# Designing a minibinder against an EscE/YscE/SsaE co-chaperone

The target is a type III secretion system needle protein co-chaperone of the EscE/YscE/SsaE family, from Vibrionaceae, or possibly one domain of it. The site is a mostly helical surface that also takes in the target's N-terminus.

Target sequence: MTNLEKLLQSESGQEHKEAVLLKFKQAQSTVKRQLDLGCSPREYQSLLEQHKAYQAALAVIETIKYNK

Starting minibinder, 79 residues: NKEKELIKIFFKLFKNLLDIVKKEKKKKDTDDEEIKMIKDILKILAELAIFLIRRVPKDDDDDDEYDEIIEMAEEIAKL

Predicted complex (target, then binder):
Amino acid sequence: MTNLEKLLQSESGQEHKEAVLLKFKQAQSTVKRQLDLGCSPREYQSLLEQHKAYQAALAVIETIKYNK
Amino acid sequence: NKEKELIKIFFKLFKNLLDIVKKEKKKKDTDDEEIKMIKDILKILAELAIFLIRRVPKDDDDDDEYDEIIEMAEEIAKL
């Protein structure tokens, strides 16, 4: 069992889930801002991959069953 | 298949974020809160990757590659 699973299954699991979601949303917003400001083609591709990864992480976190 | 694609996407993000942390440590006058946020994301992402790998049906071709990812993720998650 991972440390994340232990935290999400604890009595405060919903609070931990929301804290994790907020952290990923903040990181995604930073990446989106960098994309909007413009960057080189290499930077653009890297930022798109990060944005896609953060979006995927958010979706996975929503699927984790942490409360009964 | 879709879960395998997610694992690959997470592993690429691992490498990108780890590289950022290494570069920011060299600068020394970097914003410590930004580095802390990146480290927190690395730890959570590492645990998400382990979670996904354990739930994906394993093929013979995938075992070695996933073992390396799991080992890296477990070390990062302990940070």
């Amino acid at each position: 069992m991972t440390n994340l699973e232990k935290l999400l299954q604890s009595e405060s699991g919903q609070e931990h889930k929301e804290a994790v979601l907020l952290k990923f949303k903040q990181a995604q917003s930073t990446v989106k801002r960098q994309l909007d400001l413009g960057c080189s083609p290499r930077e653009y591709q890297s930022l798109l991959e990060q944005h896609k990864a953060y979006q995927a992480a958010l979706a996975v976190i929503e699927t984790i069953k942490y409360n009964k | 298949n879709k879960e395998k694609e997610l694992i690959k996407i997470f592993f690429k993000l691992f490498k990108n974020l780890l590289d950022i942390v290494k570069k920011e440590k060299k600068k020394k006058d970097t914003d410590d809160e930004e580095i802390k946020m990146i480290k927190d994301i690395l730890k959570i992402l590492a645990e998400l990757a382990i979670f996904l790998i354990r739930r994906v049906p394993k093929d013979d071709d995938d075992d070695d590659e996933y073992d390396e990812i799991i080992e890296m993720a477990e070390e990062i998650a302990k940070l």

All structures and binding outcomes here are computed, not measured. Each variant is built from, and compared with, the best design so far, called the reference.

## Variant 1

Q: What does E47→K, in binder helix 2, do?

A: It is predicted to weaken binding greatly. E47 rests against target T2 and L4 and hydrogen-bonds to the L4 backbone; with lysine, the binder cannot be placed reliably. Lysine reverses the charge and cannot accept a hydrogen bond, either of which could matter. The starting design remains the reference.

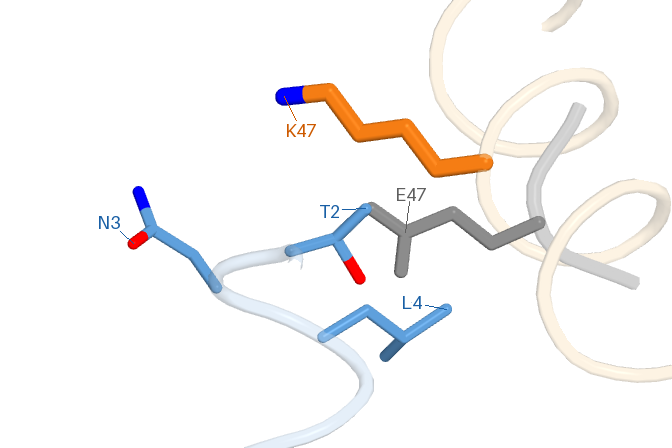
E47→K beside target T2, N3 and L4, with the old side chain gray, the new one orange and target residues blue. These views use one predicted model apiece and draw its polar contacts as dashes; the text counts only contacts that most of the models share.

## Variant 2

Q: How do F10→I and N16→R fare together in helix 1?

A: Predicted binding is about the same, and neither is kept. F10 covers target A56, A57 and V60, whereas isoleucine makes no lasting contact. Where N16 only grazes the target, R16 hydrogen-bonds to its S46, meets Q50 and forms a salt bridge with E49. Gain and loss may cancel.

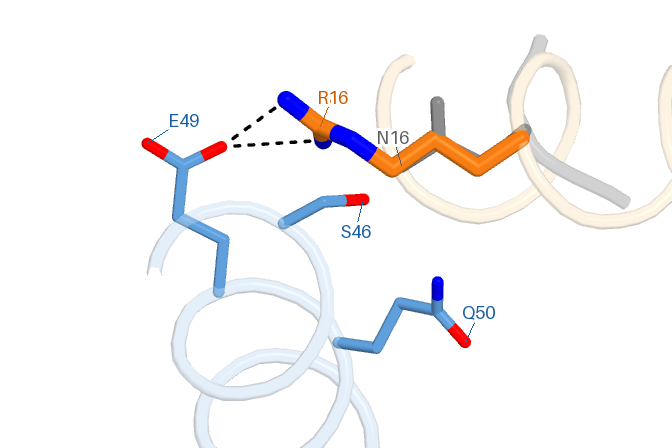
N16→R with target S46, E49 and Q50.

## Variant 3

Q: What follows from E47→H with L52→F in helix 2?

A: This variant is a far poorer predicted binder and is dropped. In the reference, E47 bonds to the target L4 backbone and L52 touches target V60; the variant has no dependable pose. Losing the carboxylate is a plausible cause, though the bulkier phenylalanine may contribute.

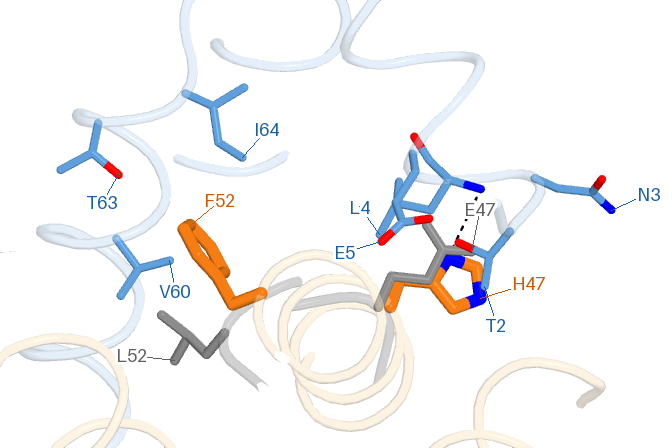
E47→H and L52→F near target T2, L4, V60 and I64.

## Variant 4

Q: What is the effect of L45→M in helix 2?

A: Predicted binding hardly changes, so leucine stays. L45 only brushes target F24 and A57, while flexible methionine packs against both and against A53. Elsewhere, binder helix 1 gains contacts but binder D40 loses its salt bridge to target K23, perhaps offsetting the extra packing.

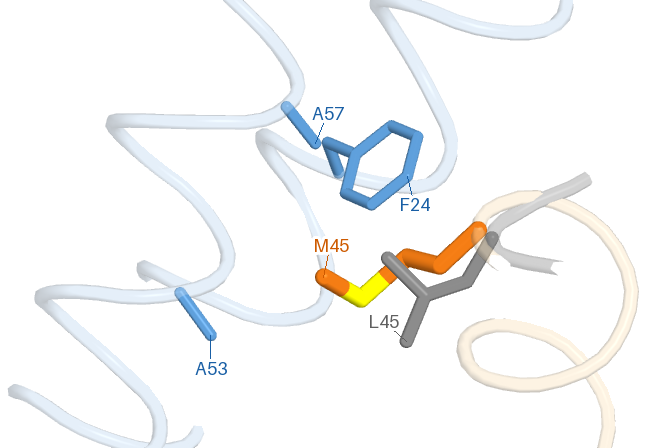
L45→M with target F24, A53 and A57.

## Variant 5

Q: How does I44→F, in helix 2, compare?

A: It gives a poorer predicted binder and is discarded. I44 sits against target V20 and F24, but phenylalanine leaves the binding arrangement uncertain. Both side chains are hydrophobic, so the ring's size or shape is the likelier problem.

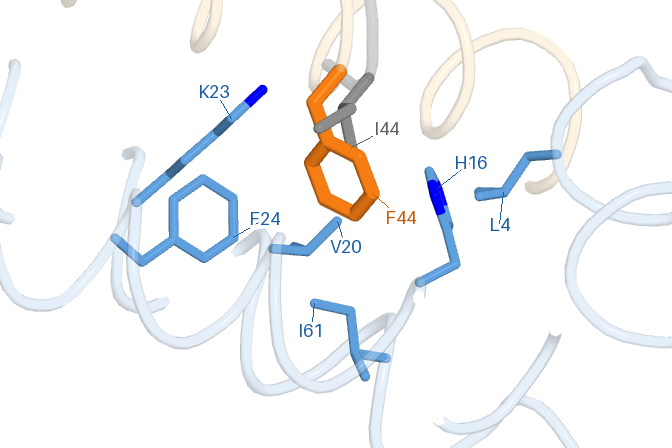
I44→F among target L4, V20, K23 and F24.

## Variant 6

Q: What happens with L48→F, a turn further along?

A: Binding is predicted to weaken sharply, and the reference stands. L48 nestles among target L4, A57 and I61, whereas the variant finds no convincing placement. A rigid aromatic ring may not fit this hydrophobic patch.

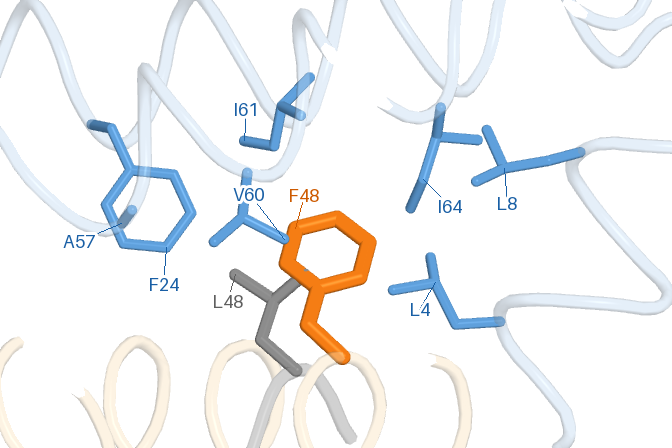
L48→F among target L4, F24, A57 and I61.

## Variant 7

Q: What does L17→V do in helix 1?

A: The variant is a comparable predicted binder and is not adopted. Leucine skims target Y54 and valine skims target Q50, suggesting a peripheral position. Elsewhere, binder K12 gains a salt bridge to target E49 as binder D40 loses its own to target K23.

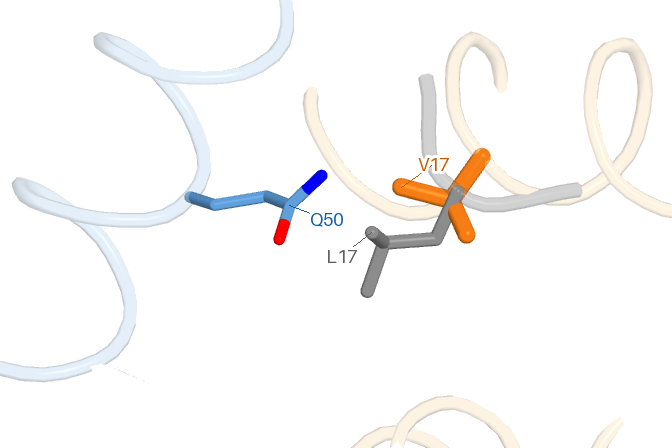
L17→V near target Q50, with the old binder overlaid on the new pose.

## Variant 8

Q: How does F51→I fare in helix 2?

A: Predicted binding stays about level, and F51 is retained. The ring reaches target E5 and I64; the smaller isoleucine keeps only E5. Binder R55 trades its salt bridge with target E5 for a hydrogen bond to target T63. The ring appears dispensable.

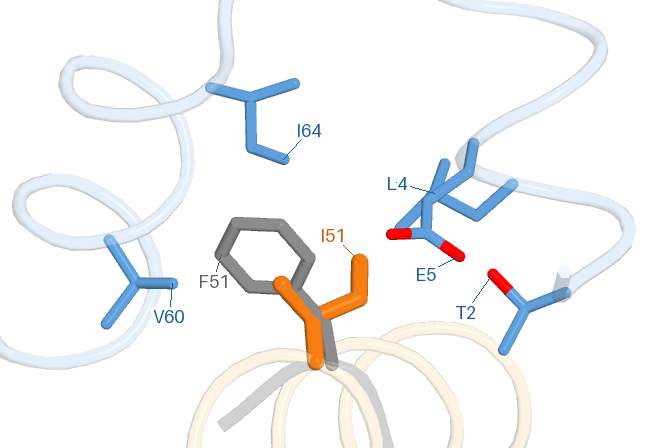
F51→I near target L4, E5, V60 and I64.

## Variant 9

Q: What comes of I9→S in helix 1 with I44→G and L45→Q in helix 2?

A: The result is a far poorer predicted binder, which is set aside. In the reference, I9 meets target A53, I44 meets target V20 and F24, and L45 lies near target F24 and A57. The variant has no trustworthy pose. Lost hydrophobic surface and a helix loosened by glycine are possible causes, but neither is isolated.

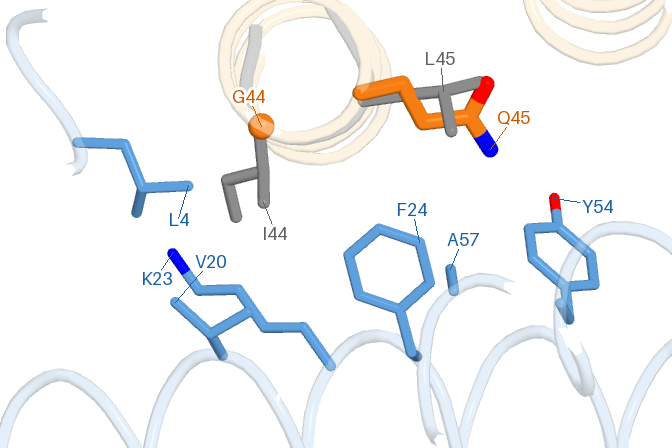
L45→Q and I44→G near target V20, F24 and A57, with the variant overlaid on the earlier design's pose.

## Variant 10

Q: What about N16→Q in helix 1 with L48→I and R54→K in helix 2?

A: Together they are predicted to weaken binding, and none is kept. Binder positions 16 and 54 make only glancing contact before and after. I48 retains target L4 and I61 but loses A57. Branching close to the backbone may suit this position less, though the mutations are not separated.

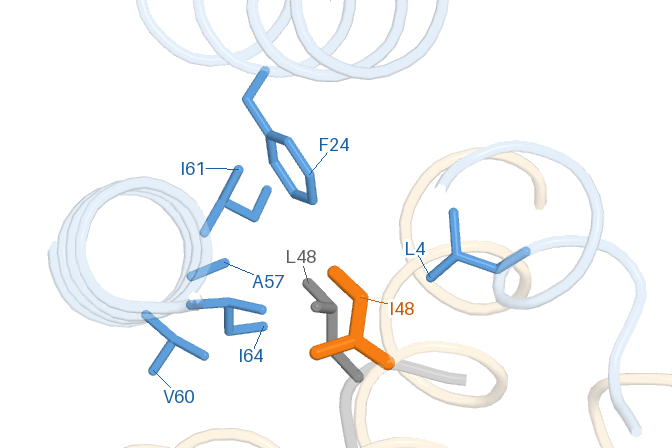
L48→I among target L4, A57, V60 and I61.

## Variant 11

Q: How do L6→Y and N16→I fare in helix 1?

A: The pair makes a better predicted binder, which becomes the reference. L6 contacts target A56, and the larger tyrosine spans A56 and V60. I16 packs against target Q50, which asparagine hardly reaches. Broader packing probably helps, but neither mutation can be credited alone.

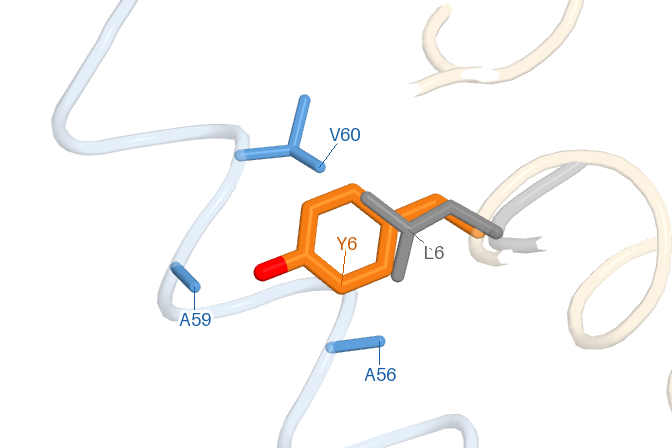
L6→Y with target A56, A59 and V60.

## Variant 12

Q: What does E47→D do in helix 2?

A: It is predicted to strengthen binding greatly and is carried forward. Aspartate keeps the hydrogen bond to the target L4 backbone, while packing shifts from target N3 and L4 to T2 and L4. Binder I44 gains target L4, and binder L48 exchanges target F24 for V60. The shorter acid may hold the same bond with less flexibility to lose.

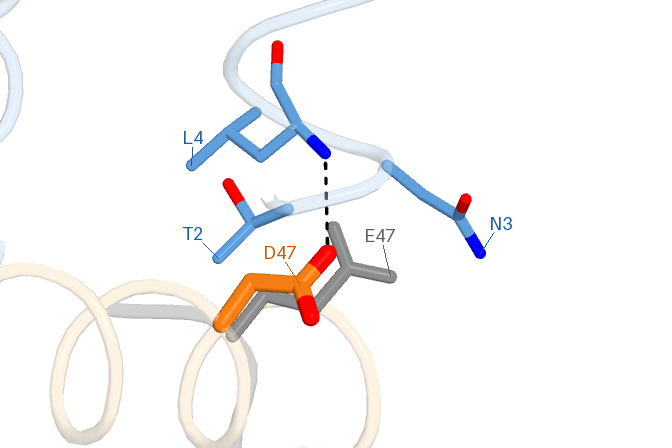
E47→D beside target T2, N3 and L4.

## Variant 13

Q: What is the effect of D40→E in helix 2?

A: Predicted binding is essentially unchanged, so D40 stays. Either acid forms a salt bridge with target K23, whose flexible side chain can presumably accommodate both lengths.

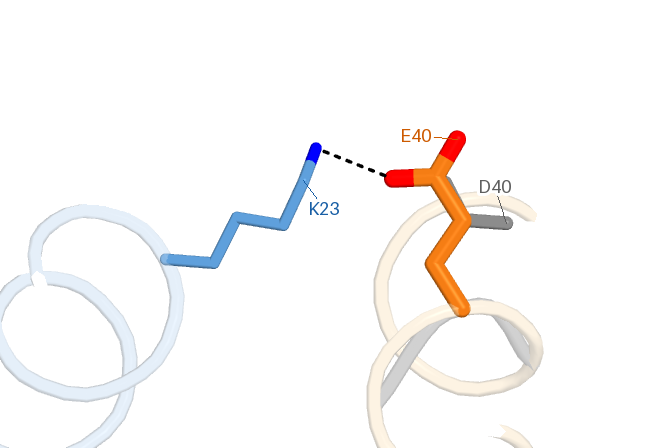
D40→E with target K23.

## Variant 14

Q: How does F10→Y, in helix 1, compare?

A: It yields a far poorer predicted binder and is rejected. F10 lies against target A56, A57 and V60. Tyrosine keeps the alanines and hydrogen-bonds to their backbone but loses V60, and binder I44 loses target L4. Fitting a hydroxyl into this nonpolar patch may cost more than the new bonds return.

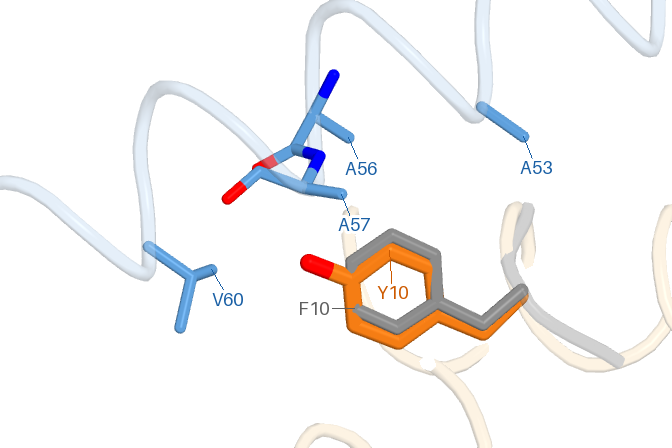
F10→Y with target A53, A56, A57 and V60.

## Variant 15

Q: What follows from L45→I, D47→V and L52→V in helix 2?

A: They are predicted to weaken binding greatly, leaving the reference in place. I45 makes fuller contact with target F24, and V52 retains target V60. V47 still touches target T2 and L4, but its side chain cannot hydrogen-bond to the backbone. That loss is the likeliest cause, although it is not isolated.

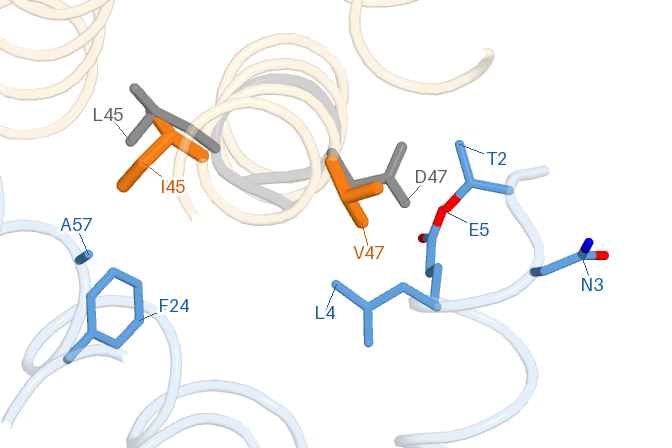
D47→V and L45→I near target T2, L4, F24 and A57.

## Variant 16

Q: What comes of D32→S in a loop with E33→P and L48→M in helix 2?

A: This variant is a better predicted binder and becomes the reference. M48 keeps leucine's contacts with target L4, A57, V60 and I61 and adds F24, perhaps because an unbranched chain adapts to the patch. Binder F51 loses target V60. Binder positions 32 and 33 make no sustained contact before or after, but could influence the start of helix 2, so the credit is unresolved.

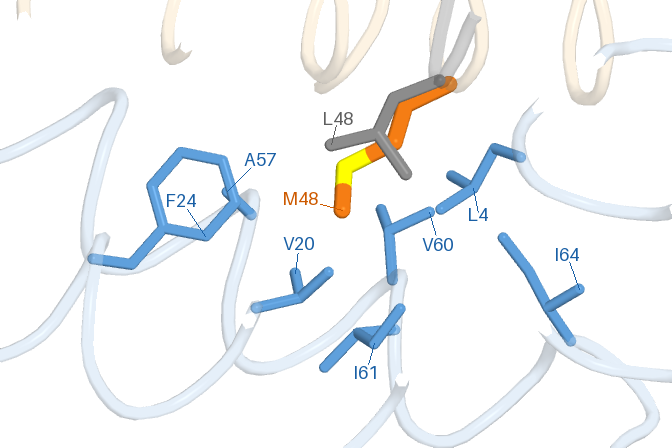
L48→M among target L4, F24, A57, V60 and I61.

## Variant 17

Q: What happens with L13→I in helix 1 and D47→I in helix 2?

A: Binding is predicted to weaken severely, and both are dropped. I13 keeps target Q50 and A53 but swaps Y54 for E49. I47 still touches target L4, yet loses T2 and the backbone hydrogen bond. This fits a need for an acid at 47, though I13 may share the blame.

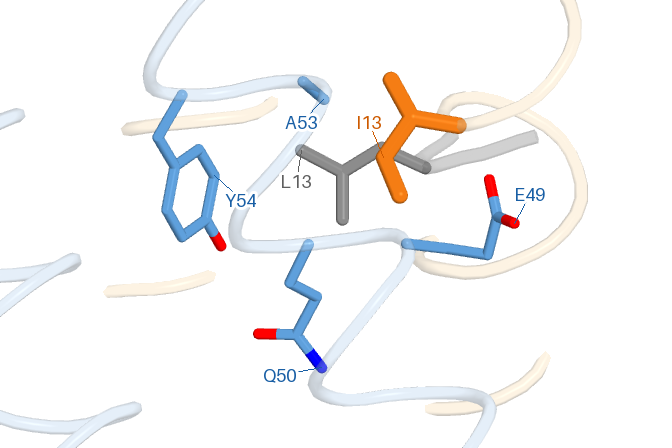
L13→I with target E49, Q50, A53 and Y54.

## Variant 18

Q: What about I9→A in helix 1 with I44→L and F51→I in helix 2?

A: The variant is a similar predicted binder, and the reference holds. A9 keeps target A53 but loses K52; L44 keeps target V20 and F24 but loses L4; I51 retains target E5 and I64. Binder R54 takes over the salt bridge to target E5 as binder R55 turns to target T63, which may compensate for the reduced packing.

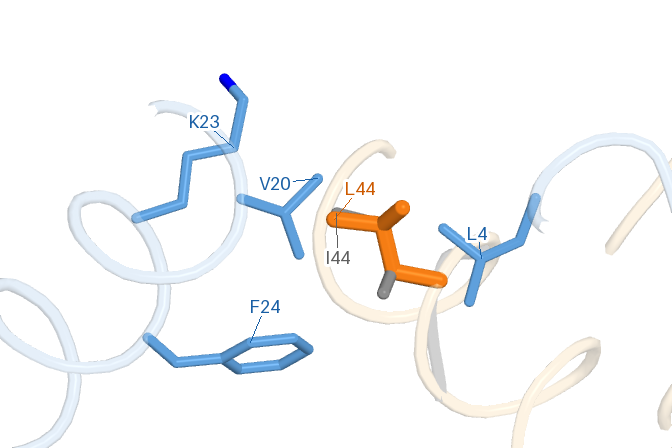
I44→L with target L4, V20, K23 and F24.

## The final design

Variant 16 is the best overall and a far better predicted binder than the start, with a confidently modelled interface. It carries L6→Y, N16→I, D32→S, E33→P, E47→D and L48→M.

Final sequence: NKEKEYIKIFFKLFKILLDIVKKEKKKKDTDSPEIKMIKDILKILADMAIFLIRRVPKDDDDDDEYDEIIEMAEEIAKL

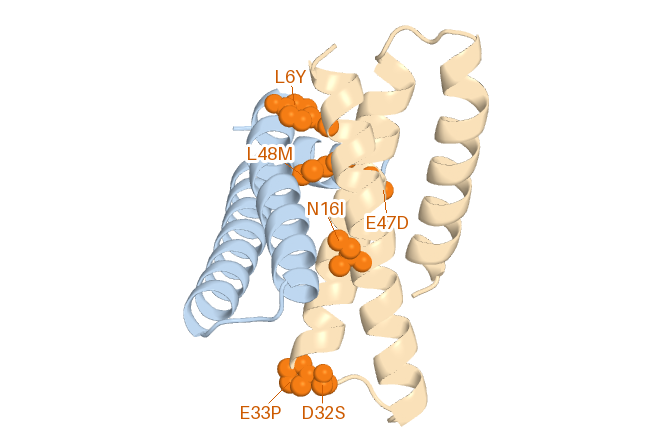
The final complex, with the target pale blue, the binder pale orange and side chains that differ from the start as orange spheres.

## What this target wants

Most clearly, the predictions favor a short acid at binder position 47, hydrogen-bonded to the target L4 backbone. Nearby they favor nonaromatic hydrophobic side chains: methionine or leucine at 48 against target L4, A57, V60 and I61, and isoleucine or leucine at 44 against target V20 and F24.

In binder helix 1, F10 covers target A56, A57 and V60, L13 covers target Q50, A53 and Y54, and Y6 and I16 are favored as a pair. Either acid serves at binder position 40, opposite target K23, and binder position 51 accepts phenylalanine or isoleucine.

The predictions argue against removing the acid at binder position 47, placing phenylalanine at 44 or 48, adding a hydroxyl to F10, or stripping the hydrophobic side chains from 9, 44 and 45 together.